# Swapping side chains in an antibody against a bacterial deaminase-reductase domain

The target is a Bacteroidota protein containing a bacterial bifunctional deaminase-reductase C-terminal domain. Its site is a patch of helices and loops where acidic side chains lie among hydrophobic and aromatic ones. The binder is an antibody Fv, made of VH and VL. Every structure and binding outcome here comes from prediction rather than measurement.

Target sequence: MRKLVAYIAISLDGKIADAEGGVGWLDTINHPKDEDYGYSAFIETIDTTVMGNATYQQVLGFDMPFPYKEQKNYVLTRNRNLKEDEYATFITSDHAKRLKEIKQEQGKDIWLIGGGEVNTLCLKASLLDEMIVHFMPFIVGKGIPIFSDAQLMQNLELTSSKVYSSGVMELRYKVNYR

Starting design: VH: QVQLQESGPGLVKPSETLSLTCTVSGFEYYSVGDHWVRQAPGKGLEWLGVIILIRRTYYNTPFTSRLTISVDTSKNQFSLKLSSVTAADTAVYYCARLDDGHFIHWGQGTLVTVSS VL: EIVLTQSPDFQSVTPKEKVTITCRASQSVLRRLHWYQQKPDQSPKLLIKHASTLESGIPSRFSGSGSGTDFTLTINSLEAEDAATYYCQQSYDYPLTFGQGTKLEIK

Backbone model:
């Protein structure tokens, strides 16, 4: 059974990006050299990614080669004129239904990359199975929350935790629907 | 606009450490990477490595044991250190920024000569 | 590591001629191939991005084509100011790599 897993960095105050959508604040933390916070192990557990189009465009603009070349990449958008491009398949309508169908396929787990609106869609549709959250020792203030709907209420079950020397905390949760 | 400026000693003795700084202005908010490229006199361009978000580094294979790229975000500065240099490390060193795969912003370059 | 091999290494050319420079990648880089011009004592200057897209401000006599492993930079009607060294660069994977360069000189 494929799981939809959020693997995500978050500020102490619940933000995934600053007000302009940037993630530069992540570099204010004094990360140990070559510490990857379990990324190398995580990436081997997935063969598929899901993200919003704003997130996809941000990844394309990063100062690096496209990082998800070995995965099947789905990008959620409402722009019906978008088709496929070099790296991604666009889902232009019926997002929750399409994601449910993808979860029913054979394969490894699915990485929910973000952003806040796609995270919210997945949680409201009862599609998000697990969260691997890296809490950064930083307060963003005004910024983009990990979930865009302030009225979401959802029980989570802690399954593991790890503290890094940088002050980053990894918390792993299972989402308990009902 | 984005500006990159390399600085550091122009002369380094063999076996010592070459140390350069790249100062970035005009784009500090979105500083997600700093690439280093060098060019030996009369030779082609050689990518050395990069430091990107969450201080991850990637180095070109010949340099993995000698190269360190780091960042001081409080000063908007990136640093390159290349240990155990020889005359073969004499080159113009550039810092550069990648945008959607291509290098759009380059520093002016600084010549470092390795000589006794 | 993706090796980029340019051809020719050097060419002496007459103004107004058509010049073709090739870049061959050791494996597919899709369209993640870019072309630069470098004049003596200057930083490299982007000409063509993503195989065929002309960078803003670059004269239309420059064009690029290709995908996968075989790429071409073309200068239609060479001008004296085009005497320079030309490099291809791939951004498909780390390490980022450049071709060895093609030097164009005016006869």

Numbering runs sequentially along each chain and follows no antibody scheme. In the starting model, CDR-H2 lies against target V23, L26, D27, N30, H31 and Y37. CDR-H3 meets target D63 and M64, while VL covers target M64, P65, K69, E86 and Y87. Each candidate makes one swap in the incumbent, the best design so far, and is compared with it.

## 1. VH G33D

Q: VH G33, in CDR-H1, only grazes target D63. Should G33D be considered a gain-of-binding swap?

A: No, it is predicted to lose binding, and the starting design stays. No reliable pose emerges, so the new contacts are unknown. Aspartate probably adds both bulk and a repelling charge beside target D63.

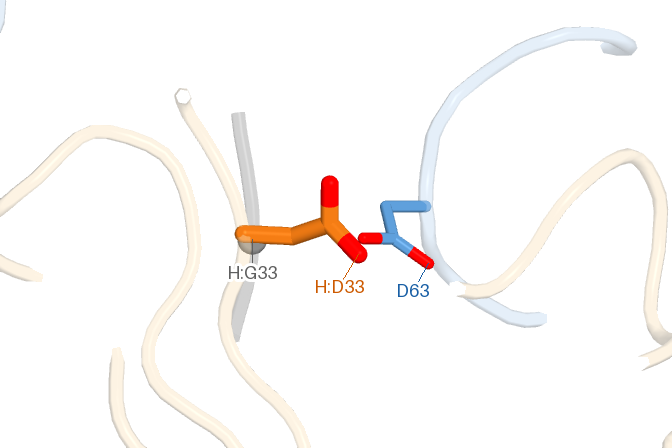
VH G33D is overlaid on the earlier pose near target D63, with the old residue gray, the new side chain orange and the target residue blue. Only one of the repeated predictions is pictured each time, with dashes for its possible hydrogen bonds; only those that persist from model to model count as bonds in the text.

## 2. VH L53K

Q: VH L53, in CDR-H2, rests against target V23 and L26. Is L53K an upgrade over the incumbent for binding?

A: No, it is a predicted downgrade, and leucine is kept. The candidate cannot be placed with confidence. A plausible reason is that these hydrophobic neighbours suit a compact, nonpolar side chain better than a long, charged one.

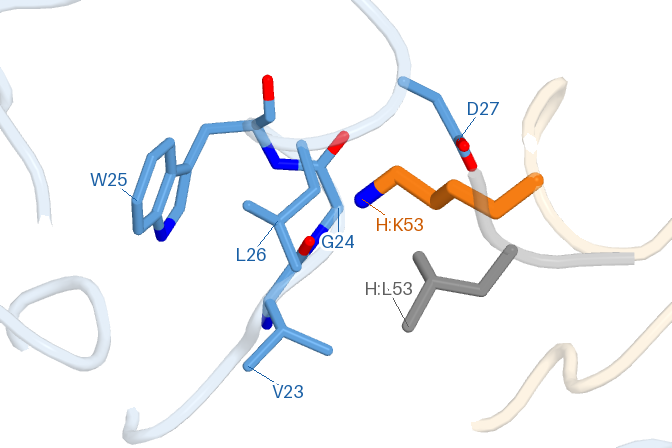
VH L53K is overlaid on the earlier pose beside target V23 through D27.

## 3. VH V32D

Q: VH V32, in CDR-H1, makes marginal contact with target D63. Which binds more strongly, the V32D candidate or the incumbent?

A: The incumbent is predicted to bind more strongly and is retained. With the candidate's pose uncertain, the cause can only be inferred: a carboxylate here would approach acidic target D63 and might have to shed water without gaining a partner.

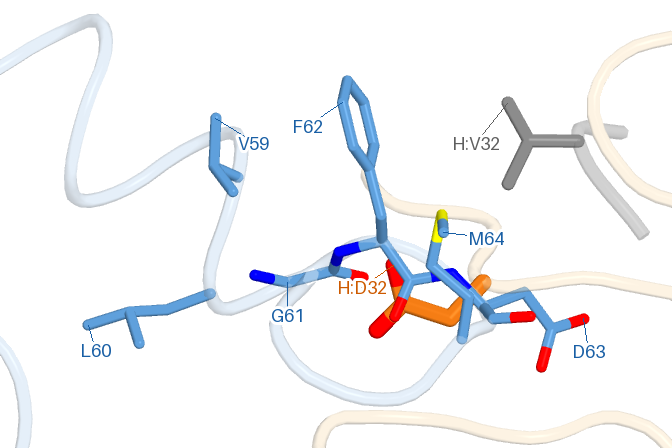
VH V32D is superimposed on the earlier pose alongside target V59 through M64.

## 4. VH L98H

Q: VH L98, in CDR-H3, lies against target D63 and M64, and its backbone hydrogen-bonds to D63. Does L98H make the antibody a weaker binder?

A: No, it is predicted to make a far stronger one, which becomes the incumbent. Histidine sits against target F62 and D63 and hydrogen-bonds to the D63 backbone.

The pose also shifts. VH Y30 now meets target W25, and VH V32 settles against target F62 and M64. In exchange, VH I52 leaves target M64, and hydrogen bonds are lost from VH H35 to the target D63 backbone and from VH R55 to target N30. A flat, polar ring plausibly suits a spot that is both aromatic and acidic, though the wider rearrangement may supply part of the gain.

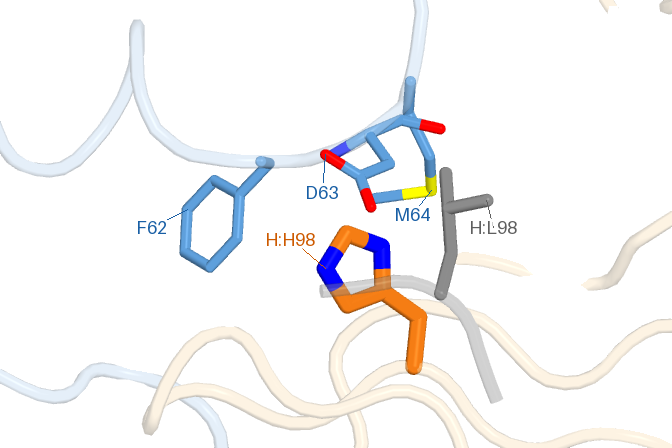
VH L98H appears with target F62, D63 and M64, with the earlier binder overlaid on the candidate's pose.

## 5. VH H98E

Q: VH H98 touches target F62 and D63 and bonds to the latter's backbone. Would one anticipate the H98E candidate to bind less well than the incumbent?

A: Yes, far weaker binding is predicted, so histidine stays. No dependable pose is found. Glutamate removes the ring and brings negative charge toward target D63, and either change could be responsible.

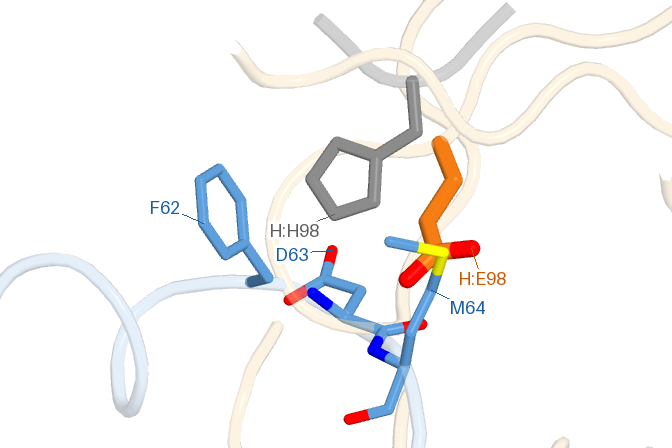
VH H98E is overlaid on the earlier pose beside target F62, D63 and M64.

## 6. VH L53N

Q: In the incumbent's pose, VH L53 leans on target D27. Does L53N reduce the antibody's affinity?

A: Yes, computed affinity falls sharply, and the swap is dropped. The model gives no trustworthy contacts. Asparagine is close to leucine in size but polar, which suggests that nonpolar surface matters here even beside an acidic residue.

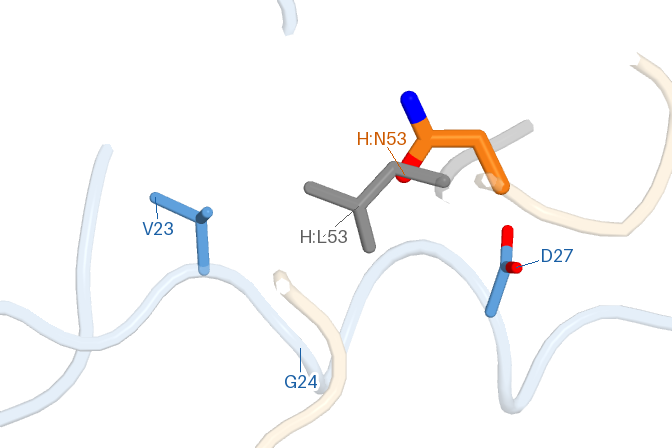
VH L53N is superimposed on the earlier pose near target V23, G24 and D27.

## 7. VH D99W

Q: VH D99, in CDR-H3, just brushes target F62. Should D99W be considered a gain-of-binding swap?

A: No, a large loss of binding is predicted, and aspartate remains. The candidate has no convincing pose. Tryptophan may be too bulky, or aspartate may help shape the loop; its faint contact with the target does not explain the loss.

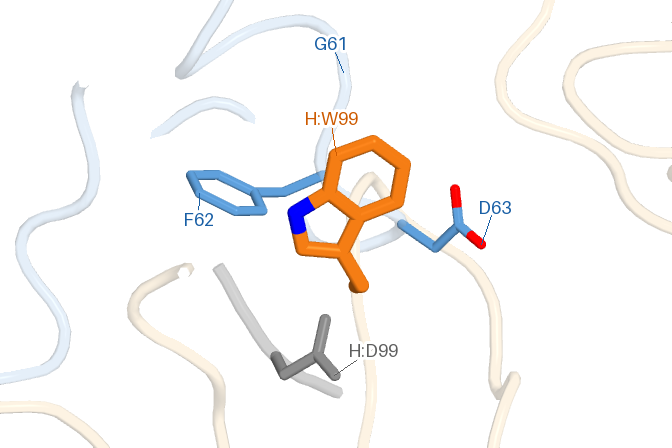
VH D99W is overlaid on the earlier pose next to target G61, F62 and D63.

## 8. VH R56I

Q: VH R56, in CDR-H2, lies against target Y39. Is R56I an upgrade over the incumbent?

A: No, it is a steep downgrade in predicted binding, so arginine is kept. Where isoleucine would sit is uncertain. Arginine's long reach and flat, cationic tip suit a tyrosine ring, and a short, branched side chain probably cannot stand in for them.

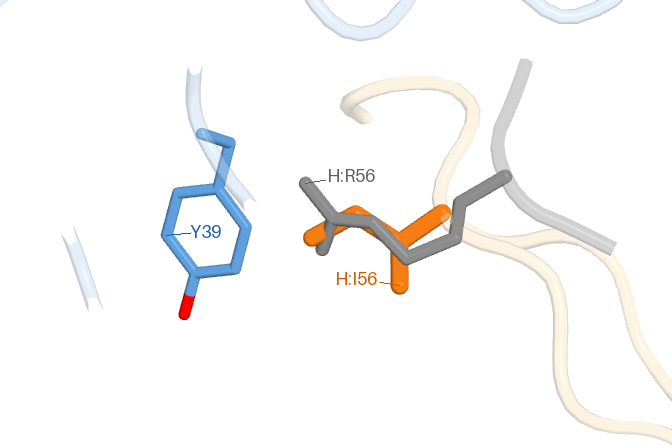
VH R56I is shown with target Y39.

## 9. VH G101R

Q: VH G101, in CDR-H3, has no consistent contact with the target. Which binds more strongly, the G101R candidate or the incumbent?

A: The candidate is predicted to be stronger and takes over, carrying VH L98H with it. Arginine forms salt bridges with target D18 and E20 and rests against E20, while neighbouring VH D100 gains contact with target G24. The likely benefit is a long, positive side chain reaching acidic groups that glycine cannot.

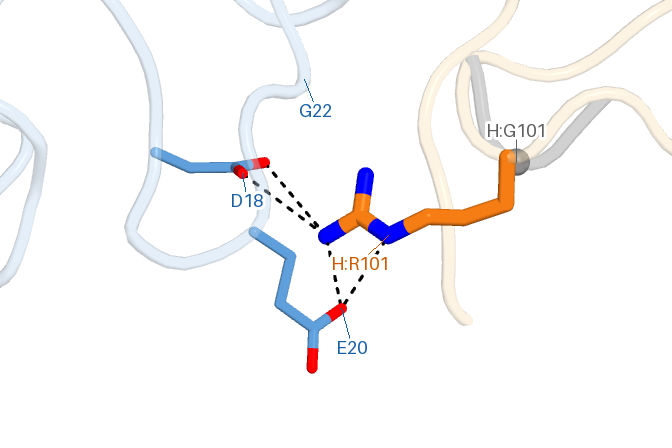
VH G101R is shown with target D18, E20 and G22.

## 10. VH Y30W

Q: VH Y30, in CDR-H1, nestles against target G24, W25 and T28. Does Y30W make the antibody a weaker binder?

A: No, modelled binding is about unchanged, and the incumbent keeps its tyrosine. Tryptophan touches the same residues, so this helical surface seems to accept a larger ring without rewarding it.

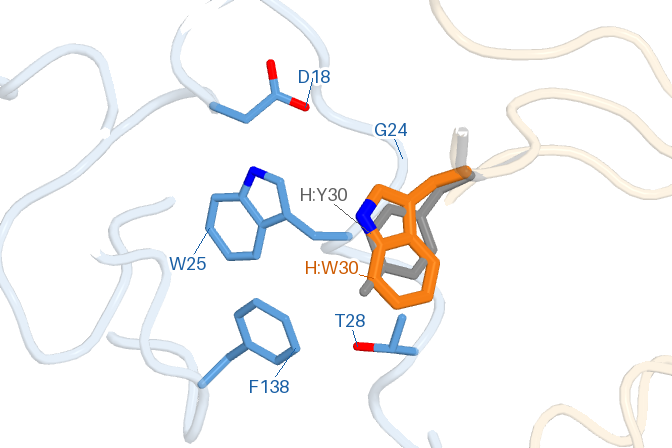
VH Y30W appears among target D18, G24, W25, T28 and F138.

## 11. VL S91I

Q: VL S91, in CDR-L3, contacts target D63 and M64. Would one anticipate the S91I candidate to bind less well than the incumbent?

A: No, comparable binding is predicted, and the swap is not carried forward. Isoleucine keeps serine's partners, but nearby contacts reshuffle. VH H98 bonds to the target D63 backbone, a link that has lapsed in the incumbent, and VH I104 now touches D63. VL H34 trades packing against target D63 for a hydrogen bond, while VL H50 loses its own bond to that residue. These changes may roughly cancel.

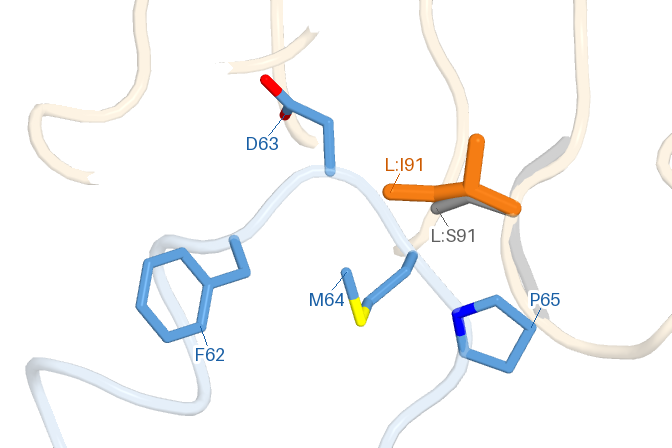
VL S91I is shown beside target F62, D63, M64 and P65.

## 12. VH L53F

Q: VH L53, in CDR-H2, sits against target D27. Does L53F reduce the antibody's affinity?

A: Yes, predicted affinity decreases, and leucine stays. Phenylalanine only skims target L26 and D27, and VH D100 loses its packing against target G22 and G24. Taken with the lysine and asparagine results, this suggests that leucine's shape matters as well as its hydrophobicity.

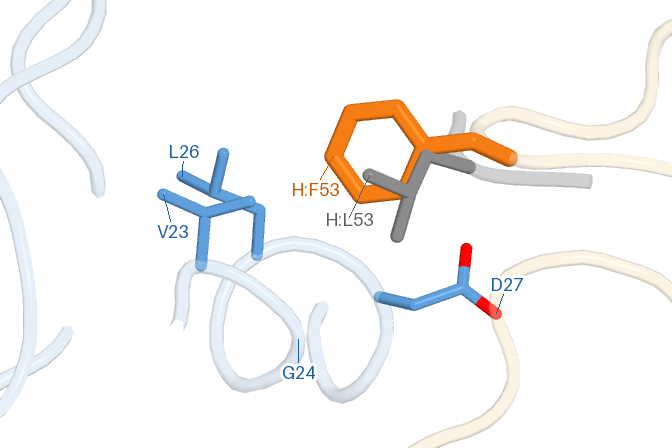
VH L53F appears with target V23, G24, L26 and D27.

## 13. VH R55M

Q: VH R55, in CDR-H2, hydrogen-bonds to the backbone of target D27 and I29 and rests on target H31. Should R55M be considered a gain-of-binding swap?

A: No, it is expected to lose binding and is set aside. Methionine keeps the contact with target H31 but cannot donate hydrogen bonds from its side chain. A new bond between framework residue VH T73 and target N30 apparently fails to compensate.

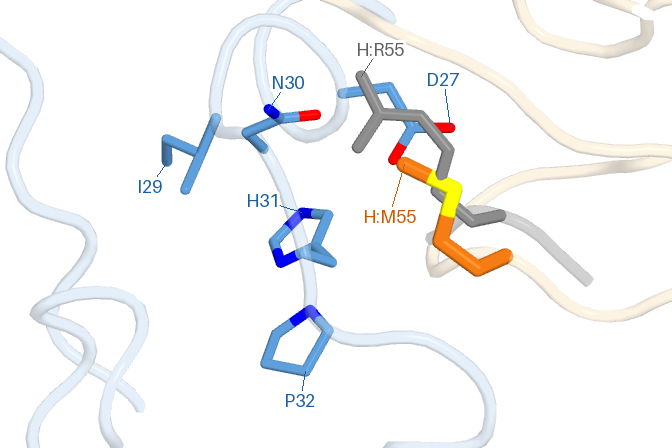
VH R55M is shown with target D27, I29, N30, H31 and P32.

## 14. VH Y30F

Q: VH Y30, in CDR-H1, covers target G24, W25 and T28. Is Y30F an upgrade over the incumbent?

A: No, it is a sideways move in predicted binding, and tyrosine is retained. Phenylalanine keeps the same partners, as tryptophan does, which implies that the hydroxyl contributes little.

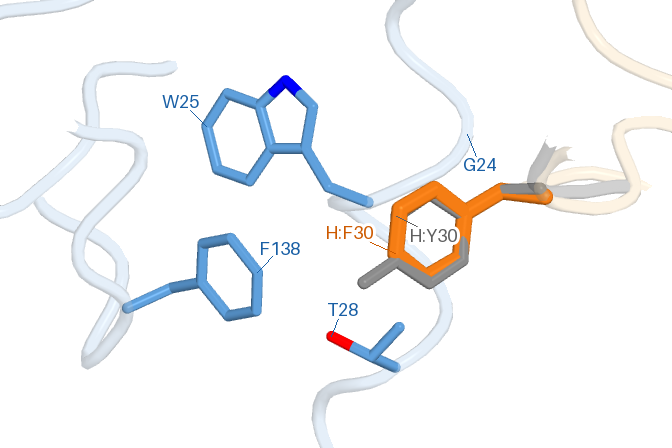
VH Y30F appears beside target G24, W25, T28 and F138.

## The resulting design

The best design carries VH L98H and VH G101R and is predicted to bind far better than the starting antibody.

Final design: VH: QVQLQESGPGLVKPSETLSLTCTVSGFEYYSVGDHWVRQAPGKGLEWLGVIILIRRTYYNTPFTSRLTISVDTSKNQFSLKLSSVTAADTAVYYCARHDDRHFIHWGQGTLVTVSS VL: EIVLTQSPDFQSVTPKEKVTITCRASQSVLRRLHWYQQKPDQSPKLLIKHASTLESGIPSRFSGSGSGTDFTLTINSLEAEDAATYYCQQSYDYPLTFGQGTKLEIK

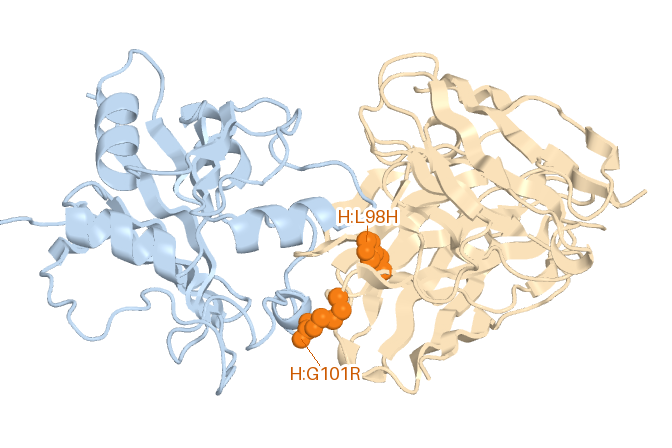
The whole final complex shows the target in pale blue and the binder in pale orange, with side chains that differ from the start as orange spheres.

## What this target wants from a binder

The predictions favor a CDR-H3 with histidine at VH 98, against target F62 and D63, and arginine at VH 101, reaching target D18 and E20. In CDR-H2 they favor a medium-sized aliphatic side chain, leucine, at VH 53, an arginine at VH 55 to bond to the target backbone, and another at VH 56 to meet target Y39. In CDR-H1, VH V32 supplies nonpolar contact with target F62 and M64, while tyrosine, tryptophan and phenylalanine serve about equally at VH 30.

VL completes the modelled interface. VL R32 bonds to the backbone of target L60, F62 and M64, VL D93 pairs with target K69, and VL Y94 and L96 cover target P65, although no swap tests these positions. VL 91 accepts serine or isoleucine.

The predictions disfavor new acidic side chains at VH 32, 33 and 98, all near target D63. They also count against lysine, asparagine or phenylalanine at VH 53, tryptophan at VH 99, and the nonpolar replacements tried for VH R55 and R56.